Questions and answers on an antibody Fv against a flatworm RING-type E3 ubiquitin transferase

A phenylalanine on a surface loop is the most distinctive residue of this site: an exposed aromatic ring that the antibody's longest heavy-chain loop covers with greasy side chains. The target is a RING-type E3 ubiquitin transferase from Platyhelminthes, perhaps one domain of it. Every structure and verdict below is a model's prediction, not a laboratory result.

Target sequence: MTAEQVSAIEDAMGFDDAPEDFCDPIMGEIMEDPVRLPTSNKILDRKTIYRHLLSDPKDPFNRQPLEMSMVIPETELKEKIQAWITAKRAERSQGGEPSTSQSK

Starting antibody, heavy then light chain: VH: EVQLVESGAEVKKPGSSVKVSCMASGGSISDYGFSWVRQAPGQGLEWMGGILPILGLTNYAQKFQGRVTITADASTSTVYMELSSLRSEDTAVYYCARAEMVISGTSITFVMDVWGQGTTVTVSS VL: QSALTQPASLSGSPGQSITISCSGSSSSRVGRRPVSWYQQHPGKAPKLIIYDNSKRASGVSDRLSGSKSGTTASLTISGLQAEDEADYYCSSFLGGARYVFGGGTKLTVL

This is the structural model for those sequences.
Amino acid sequence: MTAEQVSAIEDAMGFDDAPEDFCDPIMGEIMEDPVRLPTSNKILDRKTIYRHLLSDPKDPFNRQPLEMSMVIPETELKEKIQAWITAKRAERSQGGEPSTSQSK
Amino acid sequence: EVQLVESGAEVKKPGSSVKVSCMASGGSISDYGFSWVRQAPGQGLEWMGGILPILGLTNYAQKFQGRVTITADASTSTVYMELSSLRSEDTAVYYCARAEMVISGTSITFVMDVWGQGTTVTVSS
Amino acid sequence: QSALTQPASLSGSPGQSITISCSGSSSSRVGRRPVSWYQQHPGKAPKLIIYDNSKRASGVSDRLSGSKSGTTASLTISGLQAEDEADYYCSSFLGGARYVFGGGTKLTVL
Repeated sequence: MTAEQVSAIEDAMGFDDAPEDFCDPIMGEIMEDPVRLPTSNKILDRKTIYRHLLSDPKDPFNRQPLEMSMVIPETELKEKIQAWITAKRAERSQGGEPSTSQSK
Repeated sequence: EVQLVESGAEVKKPGSSVKVSCMASGGSISDYGFSWVRQAPGQGLEWMGGILPILGLTNYAQKFQGRVTITADASTSTVYMELSSLRSEDTAVYYCARAEMVISGTSITFVMDVWGQGTTVTVSS
Repeated sequence: QSALTQPASLSGSPGQSITISCSGSSSSRVGRRPVSWYQQHPGKAPKLIIYDNSKRASGVSDRLSGSKSGTTASLTISGLQAEDEADYYCSSFLGGARYVFGGGTKLTVL
């Protein structure tokens, strides 16, 4: 896979400069609604753990029993992520040329 | 001990399709990811696509999008890769690989820890 | 060009140490992700040797070690032996069942 192909995948996942702790560890996308699993203390997007628990009622990281009612919203992280996205969008709208890459 | 056993070598004409099977011994495939990786003669490893049953998720490299289909059958512990519209450039060895989730404190990744022996597909007129 | 850059070939003499580099772009998330290393002898399937930057797979010699500094991962083989002659690939998981491989390094032991 070329650097250009990887860059296209990363752009589709959100911003290519997103901090890794703002991204879902399984899906790689920027989290919309980060939650913490009390069973493993891991953070991922609510939609990711919801999809998993539909077929397997266990924490995907340690196999301990888990239900959606047990997950803990990561409100501070969510706010940090949303502020970061808002700042990046404002930067793109104000700056004009946010990337120097040439698509040919 | 887990082993991945791939189906036998194939000789195909341009424009046809090939479907390669990969049978996992020793347990459920639902707890693992699976990838198909090919290697043309004298070339490097090329990731084609993969499946994460944990999420019901399948993704393909852009190069193969629309030509490749990866499926899994839990009842037979078998993963399949079908490549259509074959060209001479598709002549390669096709590997299946099992991916295991690795958790190391602050890191999470999936690593290809078990590989099939490879299936040679030759596309010639 | 792969998103992970490796030298195409390297050589070393028996008993020496050699280091294979794997570089990602500093402007890309792939450069910040954990790296795995695979060894492939001629005619054989790849074999996982290093994962999570520096952890050895089961049964892999302690002569093989991995590290990562910034966006560059390194595989070091000490005490080179003839059996180390192989192709070496670095790889990263991008999320969503996606992977990238480096272009590979052919290691010759002279």

Binder residues carry the prefix H: (heavy) or L: (light), numbered straight along each chain; residues without a prefix belong to the target. The phenylalanine is Phe61, packed by H:Met101, H:Ile103 and H:Ile108 of CDR-H3. Nearby, H:Leu55 and H:Leu57 of CDR-H2 cover Ile26 and Met27. On the light-chain side, L:Arg33 of CDR-L1 forms a salt bridge with Glu20. Each design is compared with the baseline, the best design so far.

1. Q: How does H:G56D/H:I108L/L:R33P change affinity for the target?
A: It probably lowers it, by a large margin, so the baseline stays. H:Gly56 only grazes Arg51, H:Ile108 packs on Pro25, Ile26 and Phe61, and L:Arg33 pairs with Glu20. With all three replaced, the model finds no reliable placement. Proline carries no charge to answer Glu20, which may contribute, but the replacements are not separated.

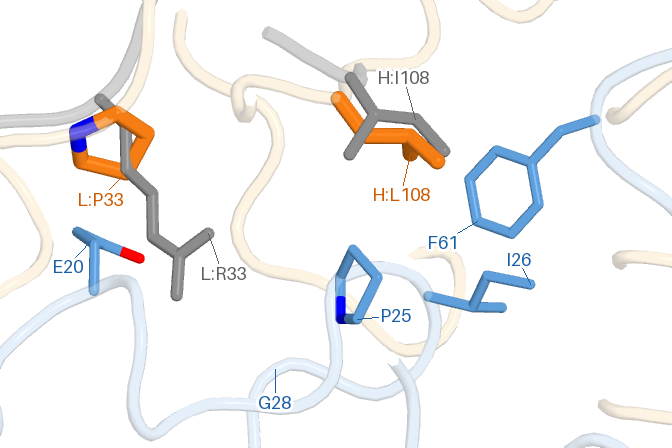
Close-up of H:I108L and L:R33P near Glu20, Pro25, Ile26, Gly28 and Phe61, with old side chains gray, new ones orange and target residues blue. These views use one predicted model apiece and draw its polar contacts as dashes; the discussion ignores those that don't recur across predictions.

2. Q: Verdict on H:L57V/H:I108V/L:A57P?
A: Beneficial, the model predicts, and this design becomes the baseline. H:Val57 still covers Met27, and H:Val108 still packs on Pro25, Ile26 and Phe61. L:57, in CDR-L2, has no steady contact before or after. H:Met101 now also reaches Ile26. Valine is smaller but equally greasy, which probably lets it suit these surfaces; which replacement helps is unknown.

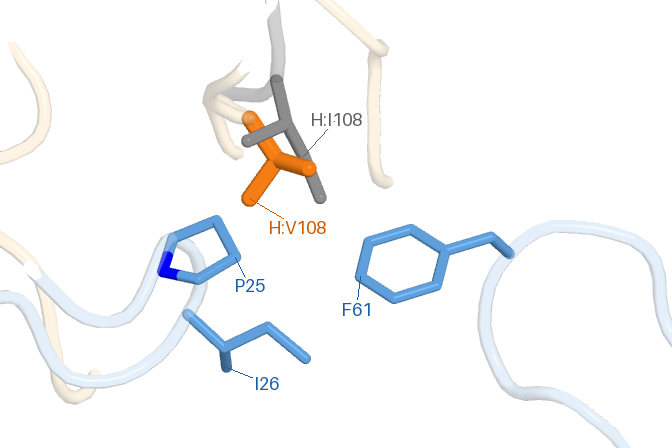
Close-up of H:I108V beside Pro25, Ile26 and Phe61.

3. Q: With H:L55N/L:R29Y/L:G96R, is binding to the target tightened or loosened?
A: Loosened, and heavily, by the look of the prediction; the baseline stays. H:Asn55 swaps packing on Thr48 and His52 for hydrogen bonds there and contact with Arg51. L:Arg96, in CDR-L3, gains a salt bridge with Glu29. But L:Tyr29 merely grazes Asp16 and Gly28, where L:Arg29 had a salt bridge with Glu20 and packing on Cys23. Tyrosine lacks the positive charge for Glu20, a likely part of the loss.

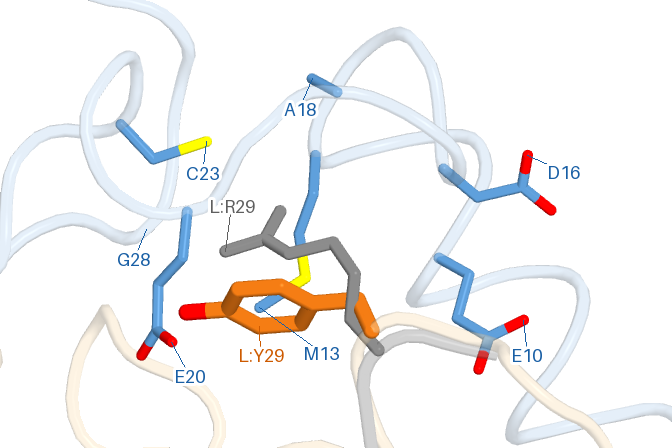
Close-up of L:R29Y near Glu10, Met13, Asp16, Ala18, Glu20, Cys23 and Gly28.

4. Q: How does H:V108M/L:G95E/L:R98F change affinity for the target?
A: It probably lowers it a great deal, and the baseline stays. H:Val108 packs on Pro25, Ile26 and Phe61; L:Gly95 skims Met13, Ile26, Met27 and Gly28; L:Arg98 packs on Ile9 and Met13. None of these contacts can be traced afterwards, as the predicted pose is unreliable. Glutamate would bring a charge to a mostly greasy patch, one plausible cause among three replacements.

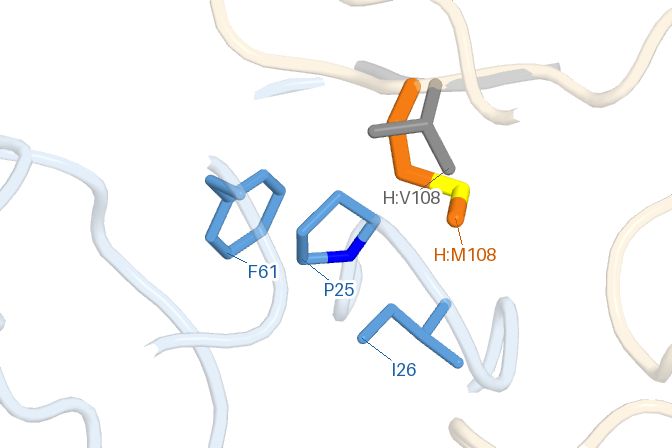
Close-up of H:V108M beside Pro25, Ile26 and Phe61.

5. Q: Verdict on H:L55W/L:R32L/L:G95V?
A: Detrimental, and strongly so, in the model's estimate; the baseline stays. H:Trp55 packs on Ile26 and Thr48, with a backbone hydrogen bond to Arg51, and L:Val95 gains packing on Met13, Met27 and Gly28. Yet L:Leu32 loses the side-chain hydrogen bond that L:Arg32 made to the backbone of Ala18, and L:Ser28 lets go of Glu10. Leucine's side chain cannot hydrogen-bond, which may matter more than the added grease.

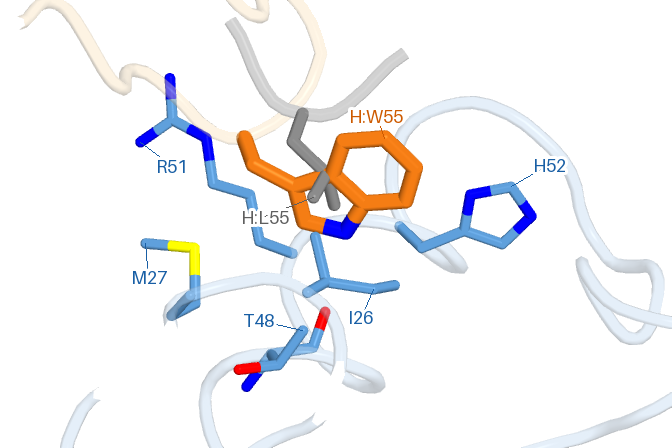
Close-up of H:L55W near Ile26, Met27, Thr48, Arg51 and His52.

6. Q: With L:R29V/L:G96Y/L:R98K, is binding to the target tightened or loosened?
A: Loosened, apparently by a lot, in the prediction, so the baseline stays. L:Arg29 bridges to Glu20 and hydrogen-bonds to the backbone of Gly28; L:Gly96 pairs backbone to backbone with Ile26; L:Arg98 packs on Ile9 and Met13. The new complex has no trustworthy pose. Valine offers Glu20 no charge, a probable contributor, though the three replacements arrive together.

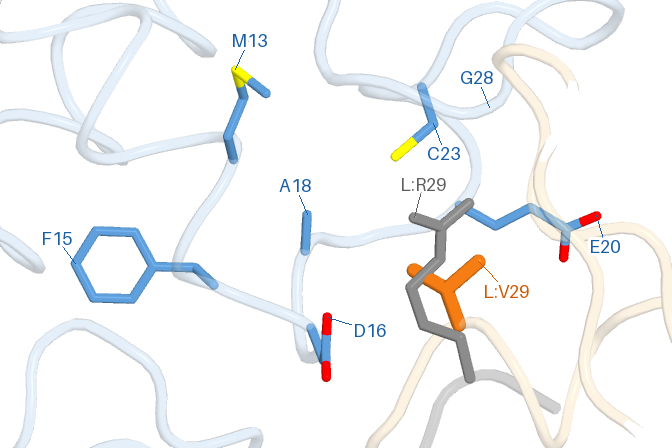
Close-up of L:R29V near Met13, Phe15, Asp16, Ala18, Glu20, Cys23 and Gly28.

7. Q: How does H:L52V/H:I54Q/H:L55K change affinity for the target?
A: It probably lowers it, and the baseline stays. All three sit in CDR-H2, where H:Ile54 packs on His52 and H:Leu55 on Thr48 and His52. After replacement none keeps a steady contact, and the antibody shifts on the target. The salt bridge from H:Asp31 to Arg63 goes, as does H:Trp47's packing on Met1. Lysine near Arg51 sets like charges close together, perhaps part of the reason.

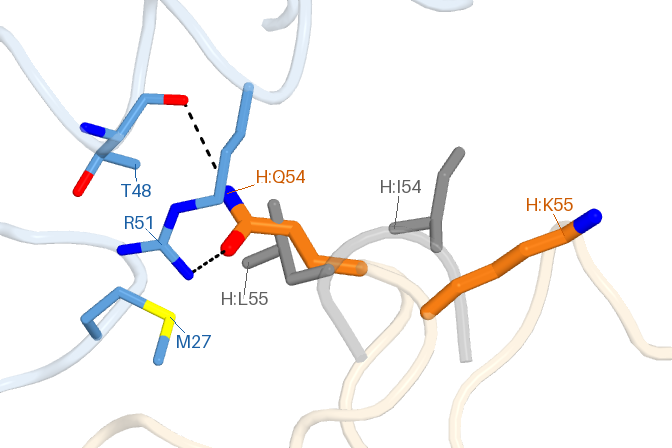
Close-up of H:L55K and H:I54Q near Met27, Thr48 and Arg51, with the old binder laid onto the new pose.

8. Q: Verdict on H:S107N/L:R33Y/L:G96Y?
A: Detrimental, by a wide predicted margin; the baseline stays. H:Ser107 just brushes Glu20 and Pro25, L:Arg33 holds Glu20 through a salt bridge, and L:Gly96 pairs with the backbone of Ile26. The model cannot place the new version with confidence. Tyrosine, like the proline tried earlier at L:33, has no charge for Glu20, which may again count, but nothing isolates it.

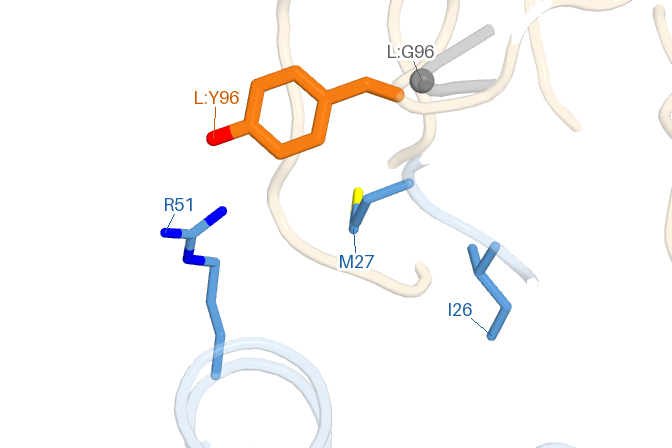
Close-up of L:G96Y near Ile26, Met27 and Arg51.

9. Q: With H:L55R/L:F93S/L:G96F, is binding to the target tightened or loosened?
A: Loosened, by the look of the model, and the baseline stays. H:Arg55 hydrogen-bonds to His52 and L:Phe96 adds packing on Met27 while keeping its backbone bond to Ile26. L:Ser93 loses the light touch of L:Phe93 on Pro25 and Ile26. Elsewhere, H:Asp31 drops Arg63 and H:Trp47 drops Met1. As with lysine, a positive side chain at H:55 lies near Arg51, a possible source of strain.

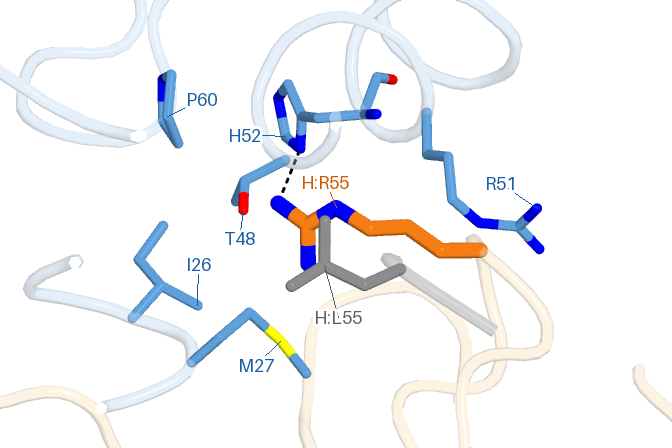
Close-up of H:L55R near Ile26, Met27, Thr48, Arg51, His52 and Pro60.

10. Q: How does H:G105N/L:V30L/L:G96E change affinity for the target?
A: It probably lowers it sharply; the baseline stays. H:Gly105, in CDR-H3, gives Lys42 a backbone hydrogen bond, L:Val30 packs on Val6 and bonds to Glu10 through its backbone, and L:Gly96 pairs with Ile26. No dependable pose emerges to show what survives. The arginine tried at L:96 reached Glu29, so glutamate there may meet a like charge.

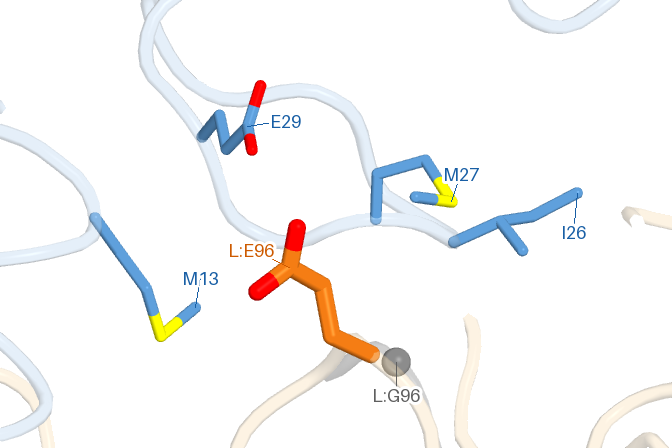
Close-up of L:G96E near Met13, Ile26, Met27 and Glu29.

11. Q: Verdict on H:V57A/L:F93I/L:L94I?
A: Detrimental, and severely, according to the prediction; the baseline stays. H:Ala57 still packs on Met27, but L:Ile93 has no steady contact and L:Ile94 trades packing on Val6 for a faint touch on Ser103. The whole pose shifts, and H:Asp31 loses Arg63. These replacements are all greasy for greasy, so the contacts show what is lost but not why.

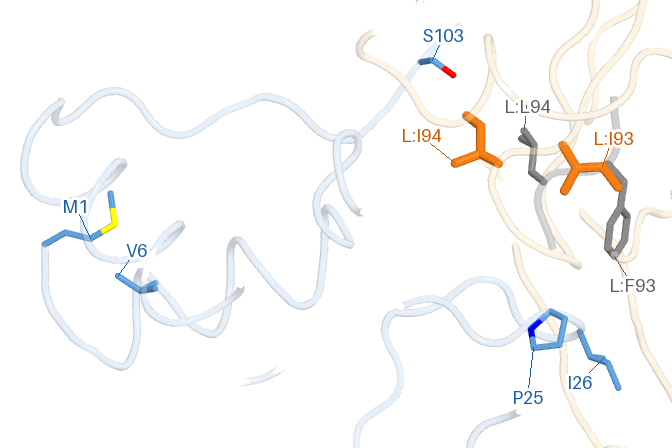
Close-up of L:L94I and L:F93I near Met1, Val6, Pro25, Ile26 and Ser103.

12. Q: With H:G105R/L:V30I/L:G96E, is binding to the target tightened or loosened?
A: Loosened, it seems, and greatly, in the computed ranking; the baseline stays. The same three positions are involved as in design 10: H:Gly105 at Lys42, L:Val30 at Val6 and Glu10, L:Gly96 at Ile26. Again the model settles on no credible pose. Arginine beside Lys42 would add like charge, one possible factor that cannot be separated from the others.

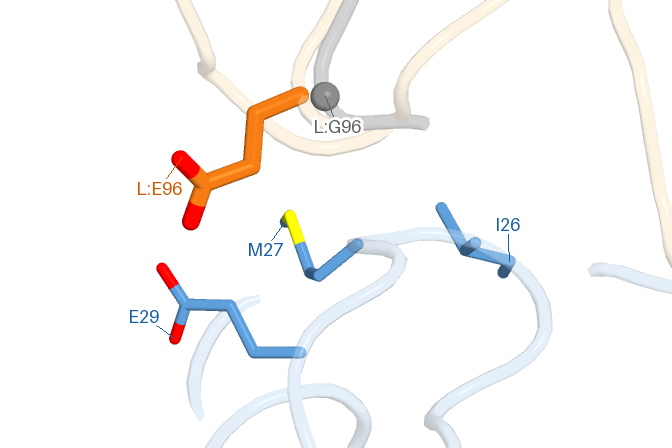
Close-up of L:G96E near Ile26, Met27 and Glu29.

13. Q: How does H:T58A/H:I103V/L:Y99F change affinity for the target?
A: It probably raises it, and this design becomes the baseline. H:58 has no steady contact either way, and L:Phe99 grazes Met1 just as L:Tyr99 did. H:Val103 keeps Phe61 but gives up packing on Lys42. H:Ile54 gains Ser55 and H:Phe110 gains Ile26, while L:Ser28 loses its hydrogen bond to Glu10. These mixed changes do not clearly explain the gain.

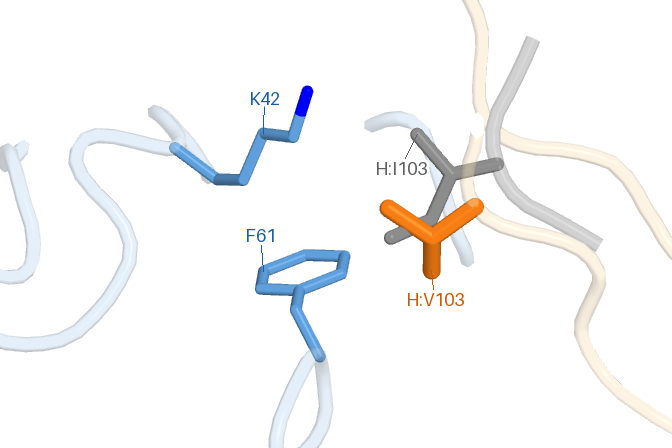
Close-up of H:I103V beside Lys42 and Phe61.

14. Q: Verdict on H:I54L/L:S27N/L:V30L?
A: Beneficial, as modelled, and this design becomes the baseline. H:Leu54 drops packing on His52 and Asp56 but keeps Ser55 and adds a backbone hydrogen bond to it. L:Leu30 retains Val6 and Glu10, and L:Asn27 still just skims Asp16. L:Leu94 now packs on Glu10 too. Leucine's greasy side chain plausibly suits Val6, though the gain belongs to the set.

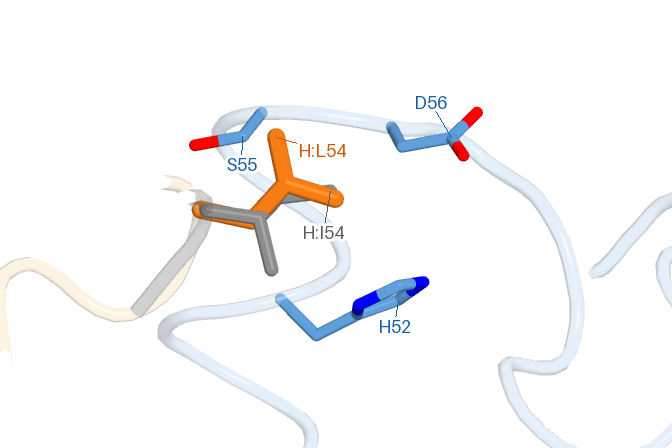
Close-up of H:I54L near His52, Ser55 and Asp56.

15. Q: With H:L55Y/H:G105T/L:S28T, is binding to the target tightened or loosened?
A: Seemingly neither, in the prediction, so the baseline stays. H:Tyr55 packs on Ile26, Thr48 and His52 and hydrogen-bonds to His52, but the backbone bond to Arg51 goes. H:Thr105 only skims Lys42, while H:Ser104 picks up a backbone bond there. L:Thr28 gains Val6 and Ser7; H:Leu54 loses Ser55. Gains and losses may simply balance.

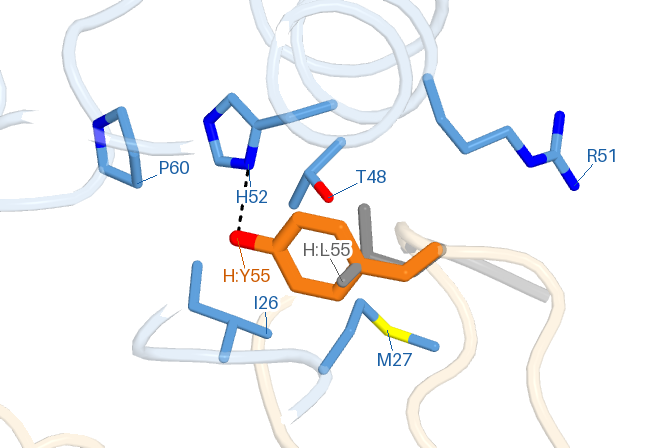
Close-up of H:L55Y near Ile26, Met27, Thr48, Arg51, His52 and Pro60.

16. Q: How does H:D31L/H:L54I/H:G56F change affinity for the target?
A: It probably leaves it about unchanged, and the baseline stays. H:Leu31, in CDR-H1, packs on Asp56 but gives up the salt bridge to Arg63. H:Ile54 keeps Ser55 and regains His52 without the backbone bond, and H:Phe56 scarcely meets Ser55. Aspartate also sat near Asp56, so losing that like charge may offset losing Arg63.

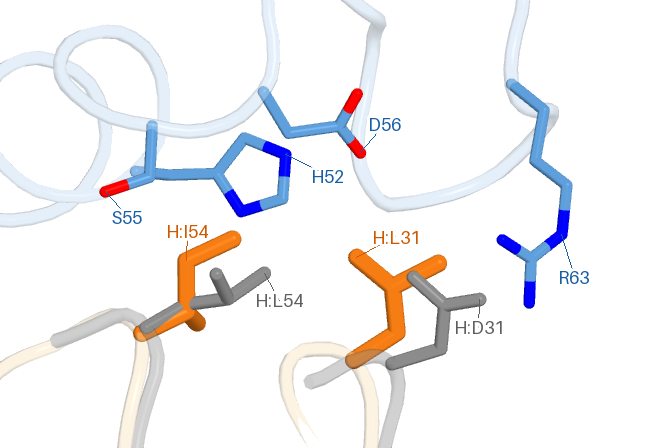
Close-up of H:L54I and H:D31L near His52, Ser55, Asp56 and Arg63.

17. Q: Verdict on L:R29H/L:L30S/L:G96T?
A: Detrimental, by a large predicted margin; the baseline stays. L:Arg29 bridges to Glu20, packs on Asp16, Ala18 and Cys23 and bonds to the backbone of Gly28. L:Leu30 packs on Val6, and L:Gly96 pairs with the backbones of Ile26 and Met27. The replacements leave no reliable pose. Histidine is mostly uncharged at neutral pH, so it may answer Glu20 poorly, but the three are not tested apart.

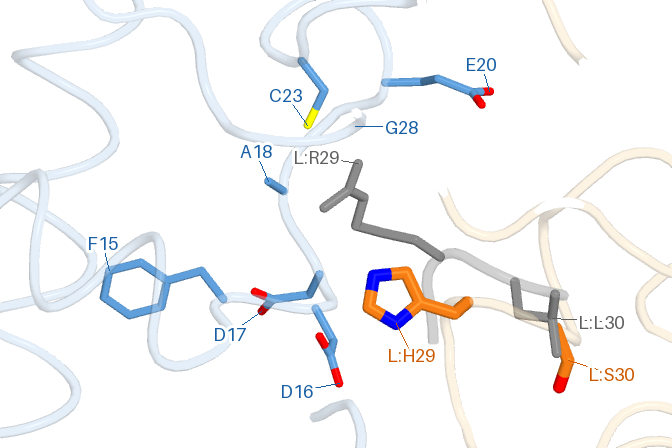
Close-up of L:R29H and L:L30S near Phe15, Asp16, Asp17, Ala18, Glu20, Cys23 and Gly28.

Q: Which design ends as the best?
A: Design 14, which is predicted to be far better than the start. It carries H:I54L/H:L57V/H:T58A/H:I103V/H:I108V and L:S27N/L:V30L/L:A57P/L:Y99F.

Final antibody, heavy then light chain: VH: EVQLVESGAEVKKPGSSVKVSCMASGGSISDYGFSWVRQAPGQGLEWMGGILPLLGVANYAQKFQGRVTITADASTSTVYMELSSLRSEDTAVYYCARAEMVVSGTSVTFVMDVWGQGTTVTVSS VL: QSALTQPASLSGSPGQSITISCSGSSNSRLGRRPVSWYQQHPGKAPKLIIYDNSKRPSGVSDRLSGSKSGTTASLTISGLQAEDEADYYCSSFLGGARFVFGGGTKLTVL

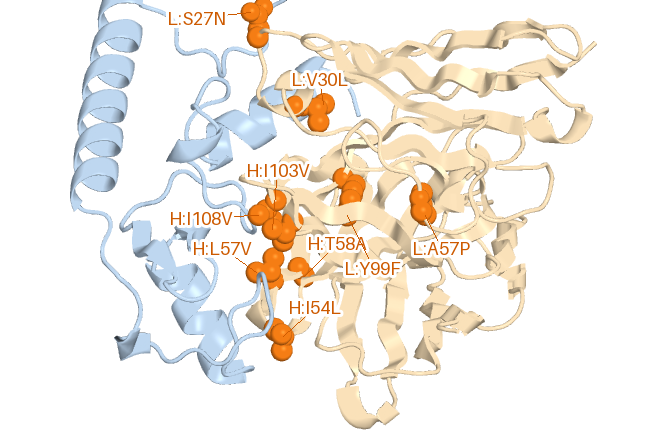
The whole final complex, with the target pale blue, the binder pale orange and the side chains that differ from the start shown as orange spheres.

Q: What does this target want from a binder?
A: The predictions favor a greasy heavy-chain face and a positively charged CDR-L1. Around Phe61, Pro25 and Ile26, H:Met101, H:Val103 and H:Val108 carry the contact. Valine at H:108 sits in an improved design, while leucine and methionine there appear only in much poorer ones. H:Val57 covers Met27, and H:55 is best kept as leucine, with tyrosine about equal in its set. Asparagine, tryptophan, lysine and arginine at H:55 all come in weaker sets. H:54 accepts leucine or isoleucine; glutamine there belongs to a weaker design.

On the light chain, the predictions favor arginine at L:29 and L:33, facing Glu20. Every uncharged or weakly charged substitute tried at either position falls in a much poorer design. L:Arg32, bonded to the backbone of Ala18, and L:Arg98, packed on Ile9, are also safer kept. L:30 wants a greasy side chain against Val6, and leucine is the one in the best design.

L:Gly96 pairs with the backbone of Ile26, and all its replacements, whether charged, aromatic or small and polar, sit in losing sets, so glycine is the cautious choice. H:Gly105 tolerates threonine in one neutral set, whereas asparagine and arginine occur in poor ones. The salt bridge from H:Asp31 to Arg63 looks dispensable. Because replacements always come in threes, each of these lessons is a lean, not a proof.